Researcher: A methionine, the very first residue of the chain, sits at this site on phosphopantetheine adenylyltransferase from Euryarchaeota. We start with an 85-residue helical minibinder.

Target: MKVALGGTFDPLHEGHKRLIRKAFGIGKDVVFGVTSDEMARRKFRRVLPYNLRVRNLKDYVKRTYGVDVRVEKIFDIYGRTIDEDFDIIIVSPETYENARKINEKRIEIGKEPITIVVVDFVLAYDGKPISATRIKNGEIDRFGFRLSQDTYDLGSYPTPPTLRLG

Starting binder: MTQEEKKELAERIFELVKKGKVKKLKKVLEKAEKELGKKGASAAKVLIMAAKEPIADEDAREIILSAVEQHPEEAEKVLEILEKQ

Structure prediction before any mutation:
């Protein structure tokens, strides 16, 4: 089966890893849509450059699953999903609406809708979702733990360093 | 179709496809594609073949349920064809 999975992947966190695990559980033909820098900056003030985000993603996938994956740069939510046939698109609850819009467009142009598979968020220490925004704001690390320089004095927790690179 | 009926349909489909041999399921898929046409071909592939991917049964059930929820008419046709096997 052919699987689509899109995102900015910056920083690569446990929520992304759960989505990737689901994708490779379904099939070996996984296509990643990775946002251009322009598209990523609509949501995030700062992101790593596209080529570094792709390298980090490919390194993780190669290390974890032993494969080199196809990555396509995307400039909108559609990417390759309106030009190619896919069996499944994997989304989080946050990105589910993007997949619904993809299917509306596919129906409009005479293509069958892609089956959407939603993967629940991975939760941080506080029971709220891990997200790139929370990591970039210095609230949590990529594993969902509270950012602290000294865990013994959480009441004097300093303002985290600004994560300029994501 | 109600959400409960969709869950029952998905479980019936999973049970039948889990037991089925790949060669037979490919013939079921060919029949489903013919009857559903181009617009139902991918939904039929997901419904029929998900349980034959190298995934846990719970993941296959989840995928089949998602396809039933999103493609209920295609799922009913697929079940009809599976039950004739």
């Amino acid at each position: 089966m052919k699987v689509a999975l899109g995102g900015t992947f910056d920083p690569l966190h446990e929520g992304h890893k759960r989505l990737i695990r689901k994708a490779f559980g379904i099939g070996k033909d996984v296509v990643f849509g990775v946002t251009s820098d322009e598209m990523a900056r609509r949501k995030f003030r700062r992101v790593l450059p596209y080529n570094l985000r792709v390298r980090n993603l490919k390194d993780y996938v190669k290390r974890t699953y032993g494969v080199d994956v196809r990555v396509e740069k995307i400039f909108d939510i559609y990417g390759r999903t309106i030009d190619e046939d896919f069996d499944i698109i994997i989304v989080s609850p946050e990105t589910y609406e993007n997949a619904r819009k993809i299917n509306e467009k596919r129906i409009e142009i005479g293509k069958e809708p892609i089956t959407i598979v939603v993967v629940d968020f991975v939760l941080a220490y506080d029971g709220k979702p891990i997200s790139a925004t929370r990591i970039k704001n210095g609230e949590i690390d990529r594993f969902g733990f509270r950012l602290s320089q000294d865990t013994y004095d959480l009441g004097s927790y300093p303002t985290p360093p600004t994560l300029r690179l994501g | 179709m109600t959400q409960e009926e969709k869950k029952e349909l998905a479980e019936r489909i999973f049970e039948l496809v889990k037991k089925g041999k790949v060669k037979k399921l490919k013939k079921v898929l060919e029949k489903a594609e013919k009857e559903l046409g181009k617009k139902g071909a991918s939904a039929a592939k997901v419904l029929i073949m998900a349980a034959k991917e190298p995934i846990a049964d719970e993941d296959a059930r989840e995928i089949i349920l998602s396809a039933v929820e999103q493609h209920p008419e295609e799922a009913e046709k697929v079940l009809e064809i599976l039950e004739k096997q």

Modeller: All structures and changes in binding here are computed, with nothing measured at the bench. Binder helix 3 faces the target's M1, D87 and E112, while helix 4 spans K22, I26 and the strand around T115. Each round modifies the template, our best design so far.

Researcher: What does K38H+K45Y do in helix 3?

Modeller: The modelled interface deteriorates sharply, leaving no reliable pose. K38 only grazes target E112, but K45 forms a salt bridge with D87 that tyrosine cannot replace. That may matter, though the changes aren't separated.

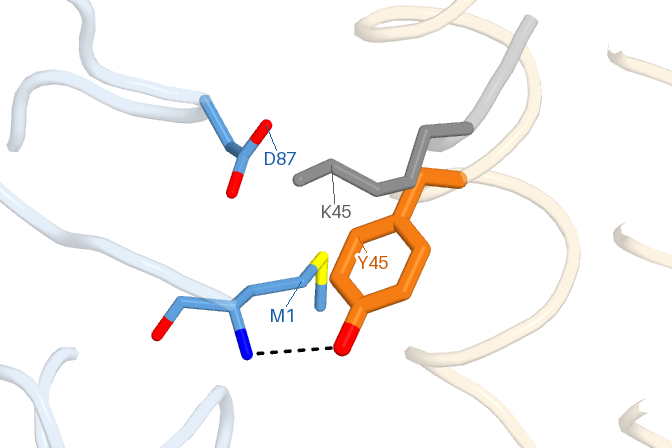
K45Y near target M1 and D87, with the old side chain gray, the new one orange and target residues blue. In every panel, a dashed line is a polar contact in that particular model; some don't hold up in repeat predictions, and the text doesn't count them.

Researcher: And A50L+A67E, in helices 3 and 4?

Modeller: The calculation strongly disfavors it and cannot place the binder confidently. These alanines skim target M1 and T115, respectively, so larger side chains may not fit.

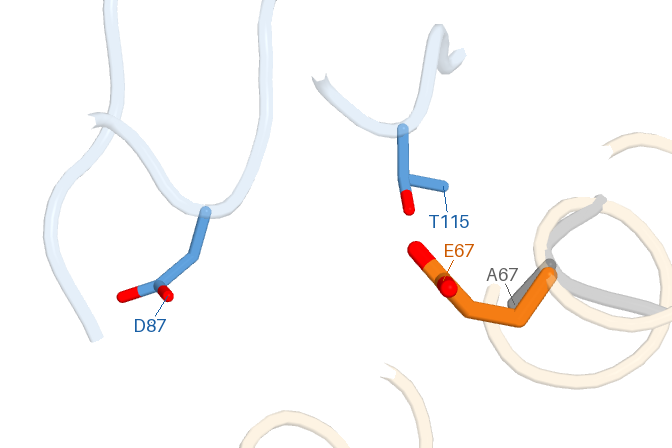
A67E laid onto the earlier pose, with target D87 and T115.

Researcher: What about A43V, in helix 3?

Modeller: The modelled interface improves, making this the template. Alanine brushes target E112, yet valine has no steady contact, suggesting an indirect effect. Binder A41 and S42 lose hydrogen bonds, while K38, K39 and M49 settle against target E112, P113 and M1, respectively.

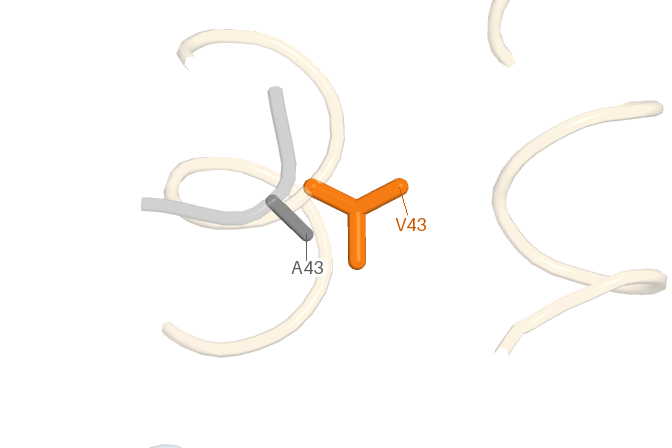
A43V, with no target residue near enough to draw.

Researcher: How does K38Y fare?

Modeller: It is heavily disfavored. Lysine rests against target E112, a suitable partner for its charge, whereas tyrosine hardly reaches P113. The pose shifts, and binder K45 loses its packing against D87.

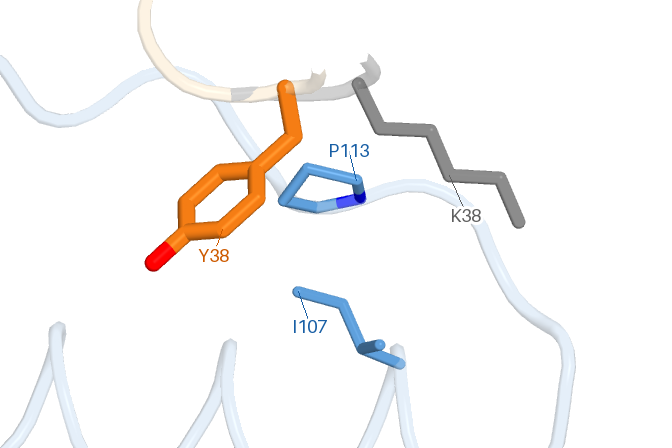
K38Y with target I107 and P113, the old binder laid onto the new pose.

Researcher: And E53L, in the loop between helices 3 and 4?

Modeller: The modelled interface deteriorates. Glutamate hydrogen-bonds to the backbone of target M1, which leucine's side chain cannot do. Leucine leans on I26 instead, and binder D59 loses its salt bridge with K22.

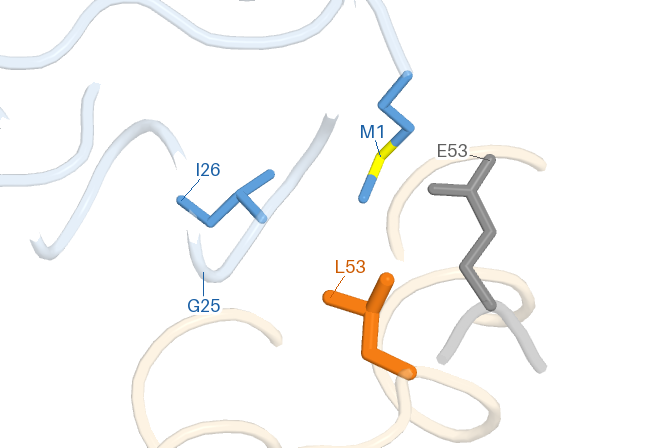
E53L with target M1, G25 and I26.

Researcher: What follows from Q70N, in helix 4?

Modeller: The calculation disfavors it by a wide margin. Both amides lie against target I116 and hydrogen-bond to its backbone, so local contacts don't explain this. Farther off, binder E53 loses its bond to M1.

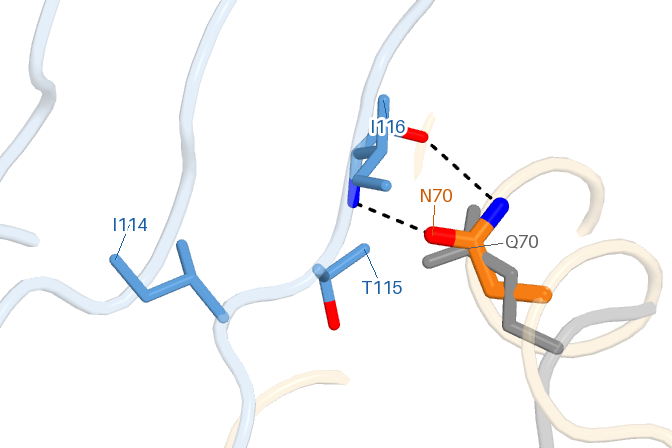
Q70N with target I114, T115 and I116.

Researcher: And the pairing K45R+Q70N?

Modeller: Again the modelled interface deteriorates greatly, now without a dependable pose. Arginine retains the charge K45 offers target D87, but Q70N is already costly alone, so we can't judge it separately.

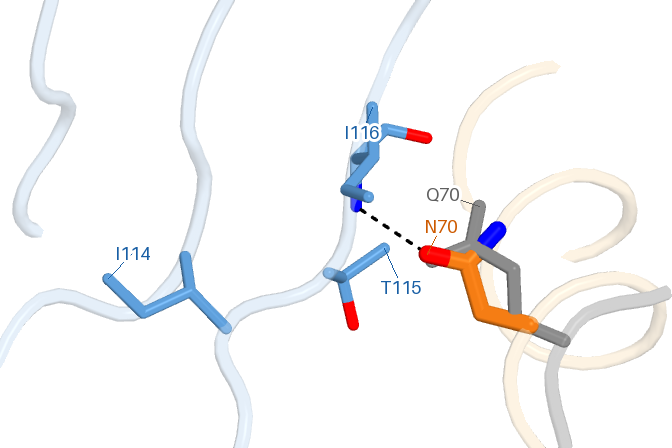
The Q70N change beside target I114, T115 and I116.

Researcher: What happens with S42P+E62A?

Modeller: It is strongly disfavored, and no convincing pose emerges. S42 sits against target E112, and proline could distort helix 3. Alanine also removes E62's salt bridge from helix 4 to target K22. Either could be responsible.

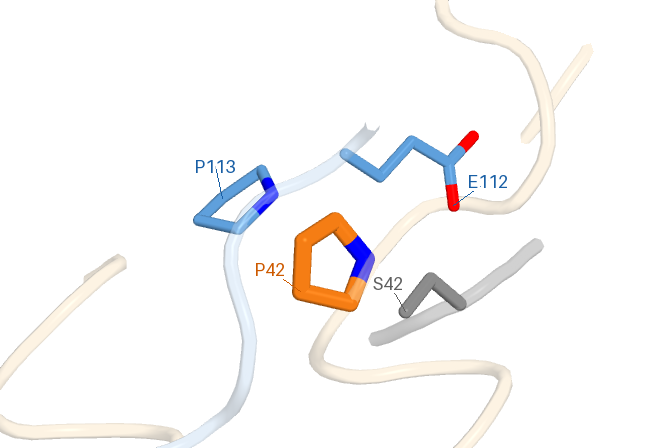
S42P with target E112 and P113.

Researcher: How about K6L+I63V, in helices 1 and 4?

Modeller: The calculation favors it, and it becomes the template. Position 6 has no lasting target contact either way. I63 touches target I26 and I88, while the smaller valine keeps only I26. Contacts don't explain the gain, and neither change can claim it alone.

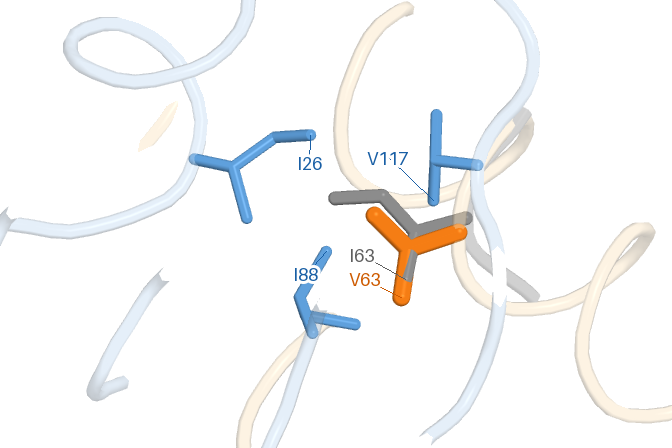
I63V with target I26, I88 and V117.

Researcher: And D59L, in helix 4?

Modeller: The modelled interface holds about level, so the template stays. A salt bridge to target K22 gives way to nonpolar contact with K22, G25 and I26, apparently an even trade.

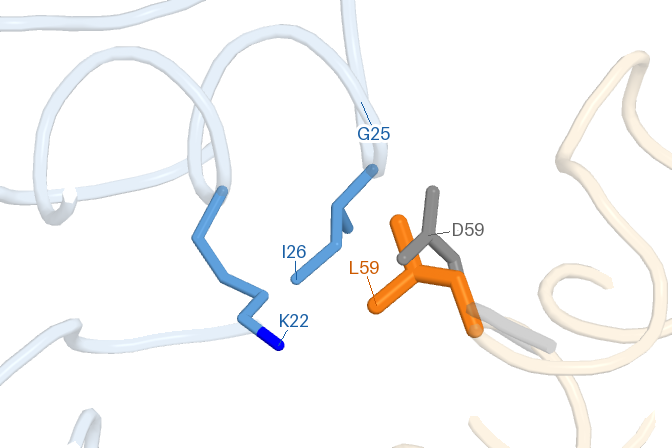
D59L with target K22, G25 and I26.

Researcher: What does V46A+A50V do in helix 3?

Modeller: It is disfavored. V46 nestles against target D87 and T115, but alanine scarcely reaches T115, and V50 still only skims M1. Binder K45 also loses its bridge to D87. Lost packing is a plausible cause, though it isn't isolated.

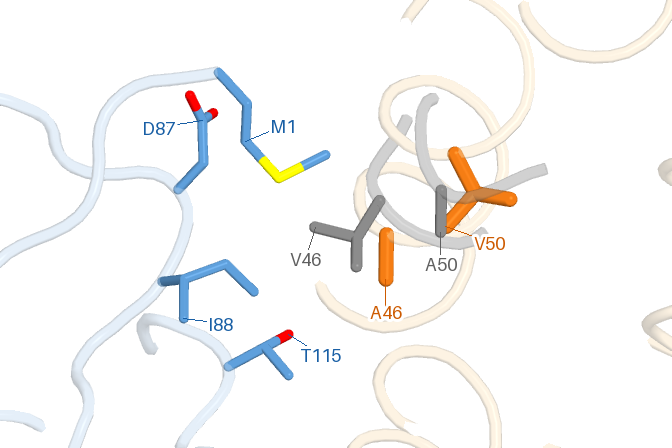
V46A+A50V with target M1, D87, I88 and T115.

Researcher: And E53V+A67Y?

Modeller: The modelled interface deteriorates severely, with no trustworthy placement. Valine cannot make E53's hydrogen bond to target M1, and tyrosine adds a large ring where alanine grazes T115. Both may hurt.

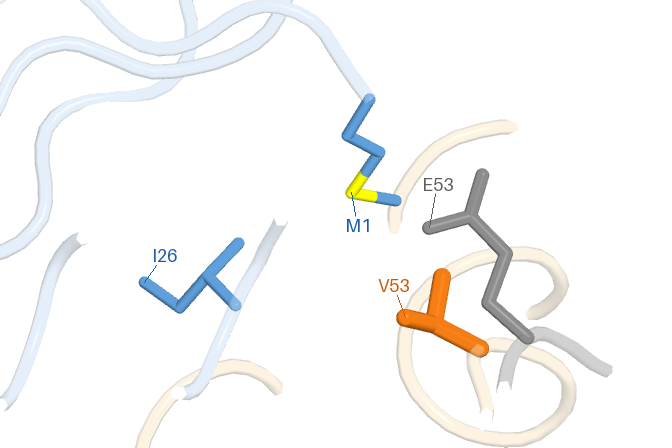
E53V with target M1 and I26.

Researcher: What about A67V by itself?

Modeller: The calculation disfavors it. Valine makes fuller contact with target T115, but binder K39 comes away from P113. Extra bulk here may nudge the helices out of position.

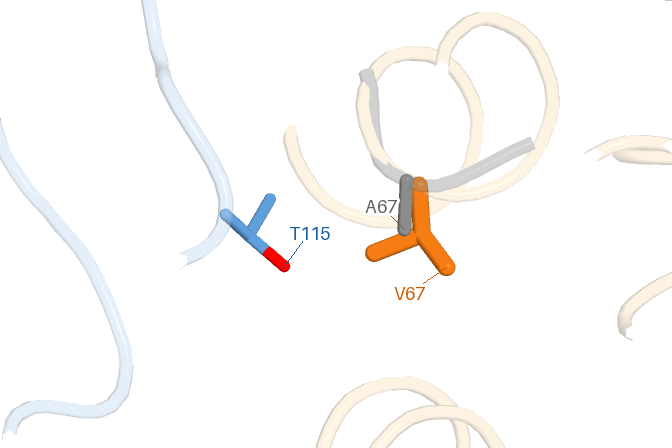
A67V with target T115.

Researcher: And S66Y+A67L, neighbors in helix 4?

Modeller: The modelled interface deteriorates markedly. The small originals lightly touch the target's T115 strand. In a different pose, tyrosine just reaches K22, and leucine I88 and V117, suggesting too little room in the original arrangement.

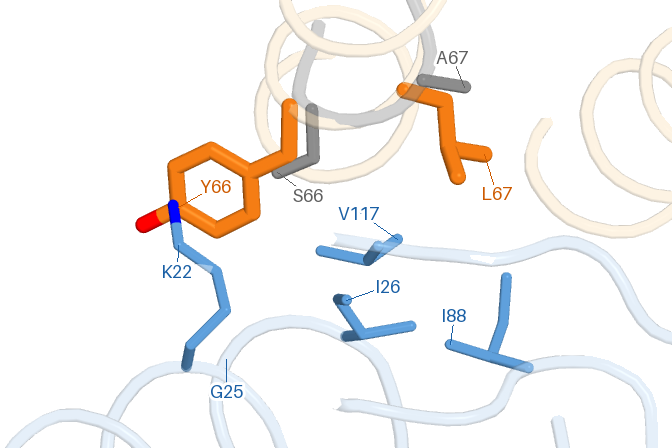
S66Y+A67L with target K22, G25, I26, I88 and V117, the old binder laid onto the new pose.

Researcher: How does M49K+H71Y fare?

Modeller: The modelled interface improves, giving a new template. In helix 3, lysine preserves methionine's contact with target M1 and adds a salt bridge to D87, which binder K45 gives up. Just past helix 4, tyrosine rests on target P113 as histidine does, and binder S42 gains a hydrogen bond to that proline's backbone. Lysine's long stem and charged tip suit its neighbors, but the credit belongs to the pair.

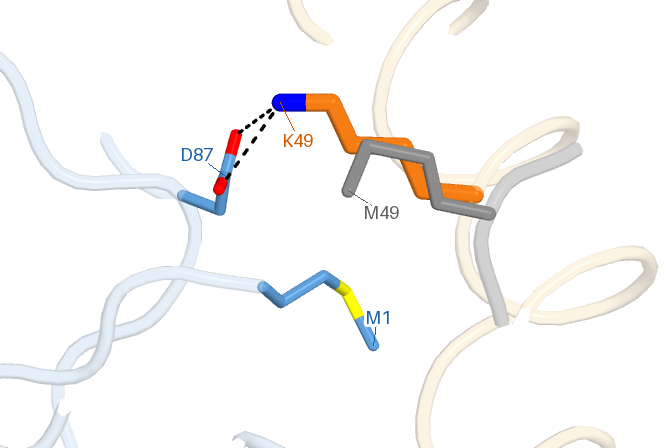
M49K with target M1 and D87.

Researcher: And I55W, in the loop before helix 4?

Modeller: It is strongly disfavored. Tryptophan keeps isoleucine's contact with target I26, bonds to its backbone and reaches M1. However, binder E53 loses its bond to M1 and V46 leaves D87, so the ring may displace useful contacts.

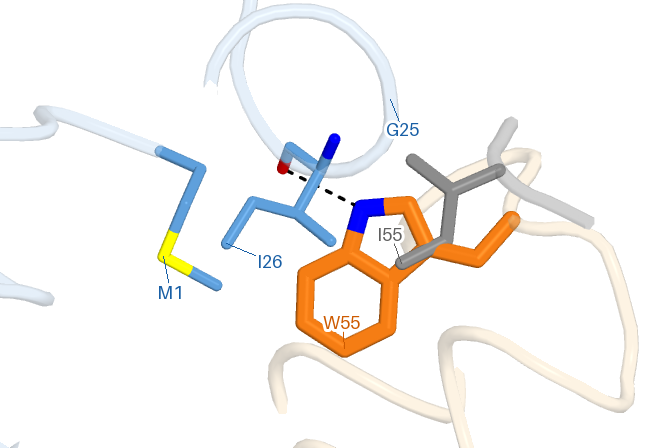
I55W with target M1, G25 and I26.

Researcher: What do A67V+Q70N do together?

Modeller: The modelled interface deteriorates, and the pose shifts. V67 presses on target T115. Q70 now bonds to the backbones of I114 and I116, whereas the shorter asparagine moves along to V117 and bonds to V118's backbone. Binder K38 loses K111 and E112.

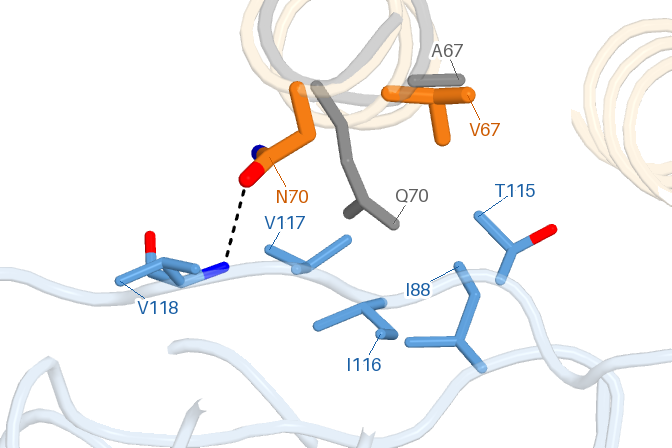
A67V+Q70N with target I88 and T115 through V118, the old binder laid onto the new pose.

Researcher: And S42D?

Modeller: The calculation heavily disfavors it. Serine's hydrogen bond to the backbone of target P113 disappears, and aspartate lands beside E112, where the negative charges probably repel.

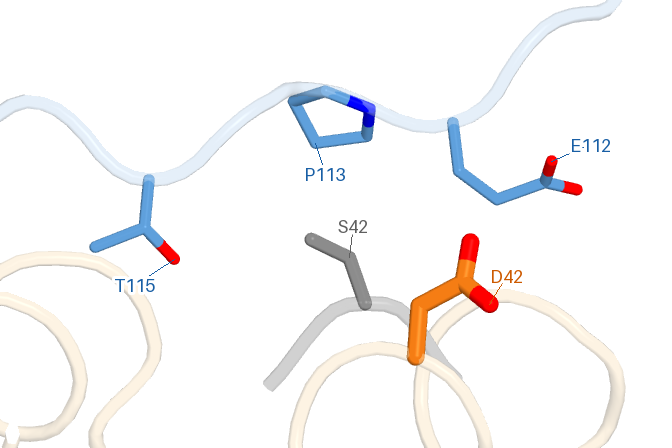
S42D with target E112, P113 and T115.

Researcher: Which design comes out best overall?

Modeller: The template carrying K6L+A43V+M49K+I63V+H71Y. Its modelled interface is confident and greatly improved over the start.

Final binder: MTQEELKELAERIFELVKKGKVKKLKKVLEKAEKELGKKGASVAKVLIKAAKEPIADEDAREVILSAVEQYPEEAEKVLEILEKQ

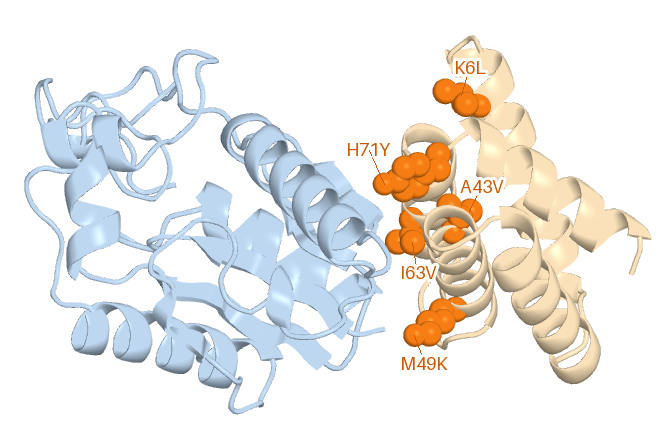
The final complex, target pale blue and binder pale orange, with side chains that differ from the start as orange spheres.

Researcher: So what does this target want from a binder?

Modeller: The predictions favor lysines facing its acidic residues, with binder K38 and K45 at E112 and K49 at D87, and a small, uncharged S42 beside P113. Binder E53 and Q70 supply hydrogen bonds to the target backbone at M1 and at I114 and I116, respectively. Moderate nonpolar side chains suit the packing positions, with V46 against T115 and I55 and V63 against I26, while Y71 covers P113. Binder D59 and E62 pair with target K22, though leucine does about as well at 59.

The calculation argues against negative charge at binder position 42, large rings at 38 or 55, a nonpolar residue at 53, shortening Q70 or enlarging A67.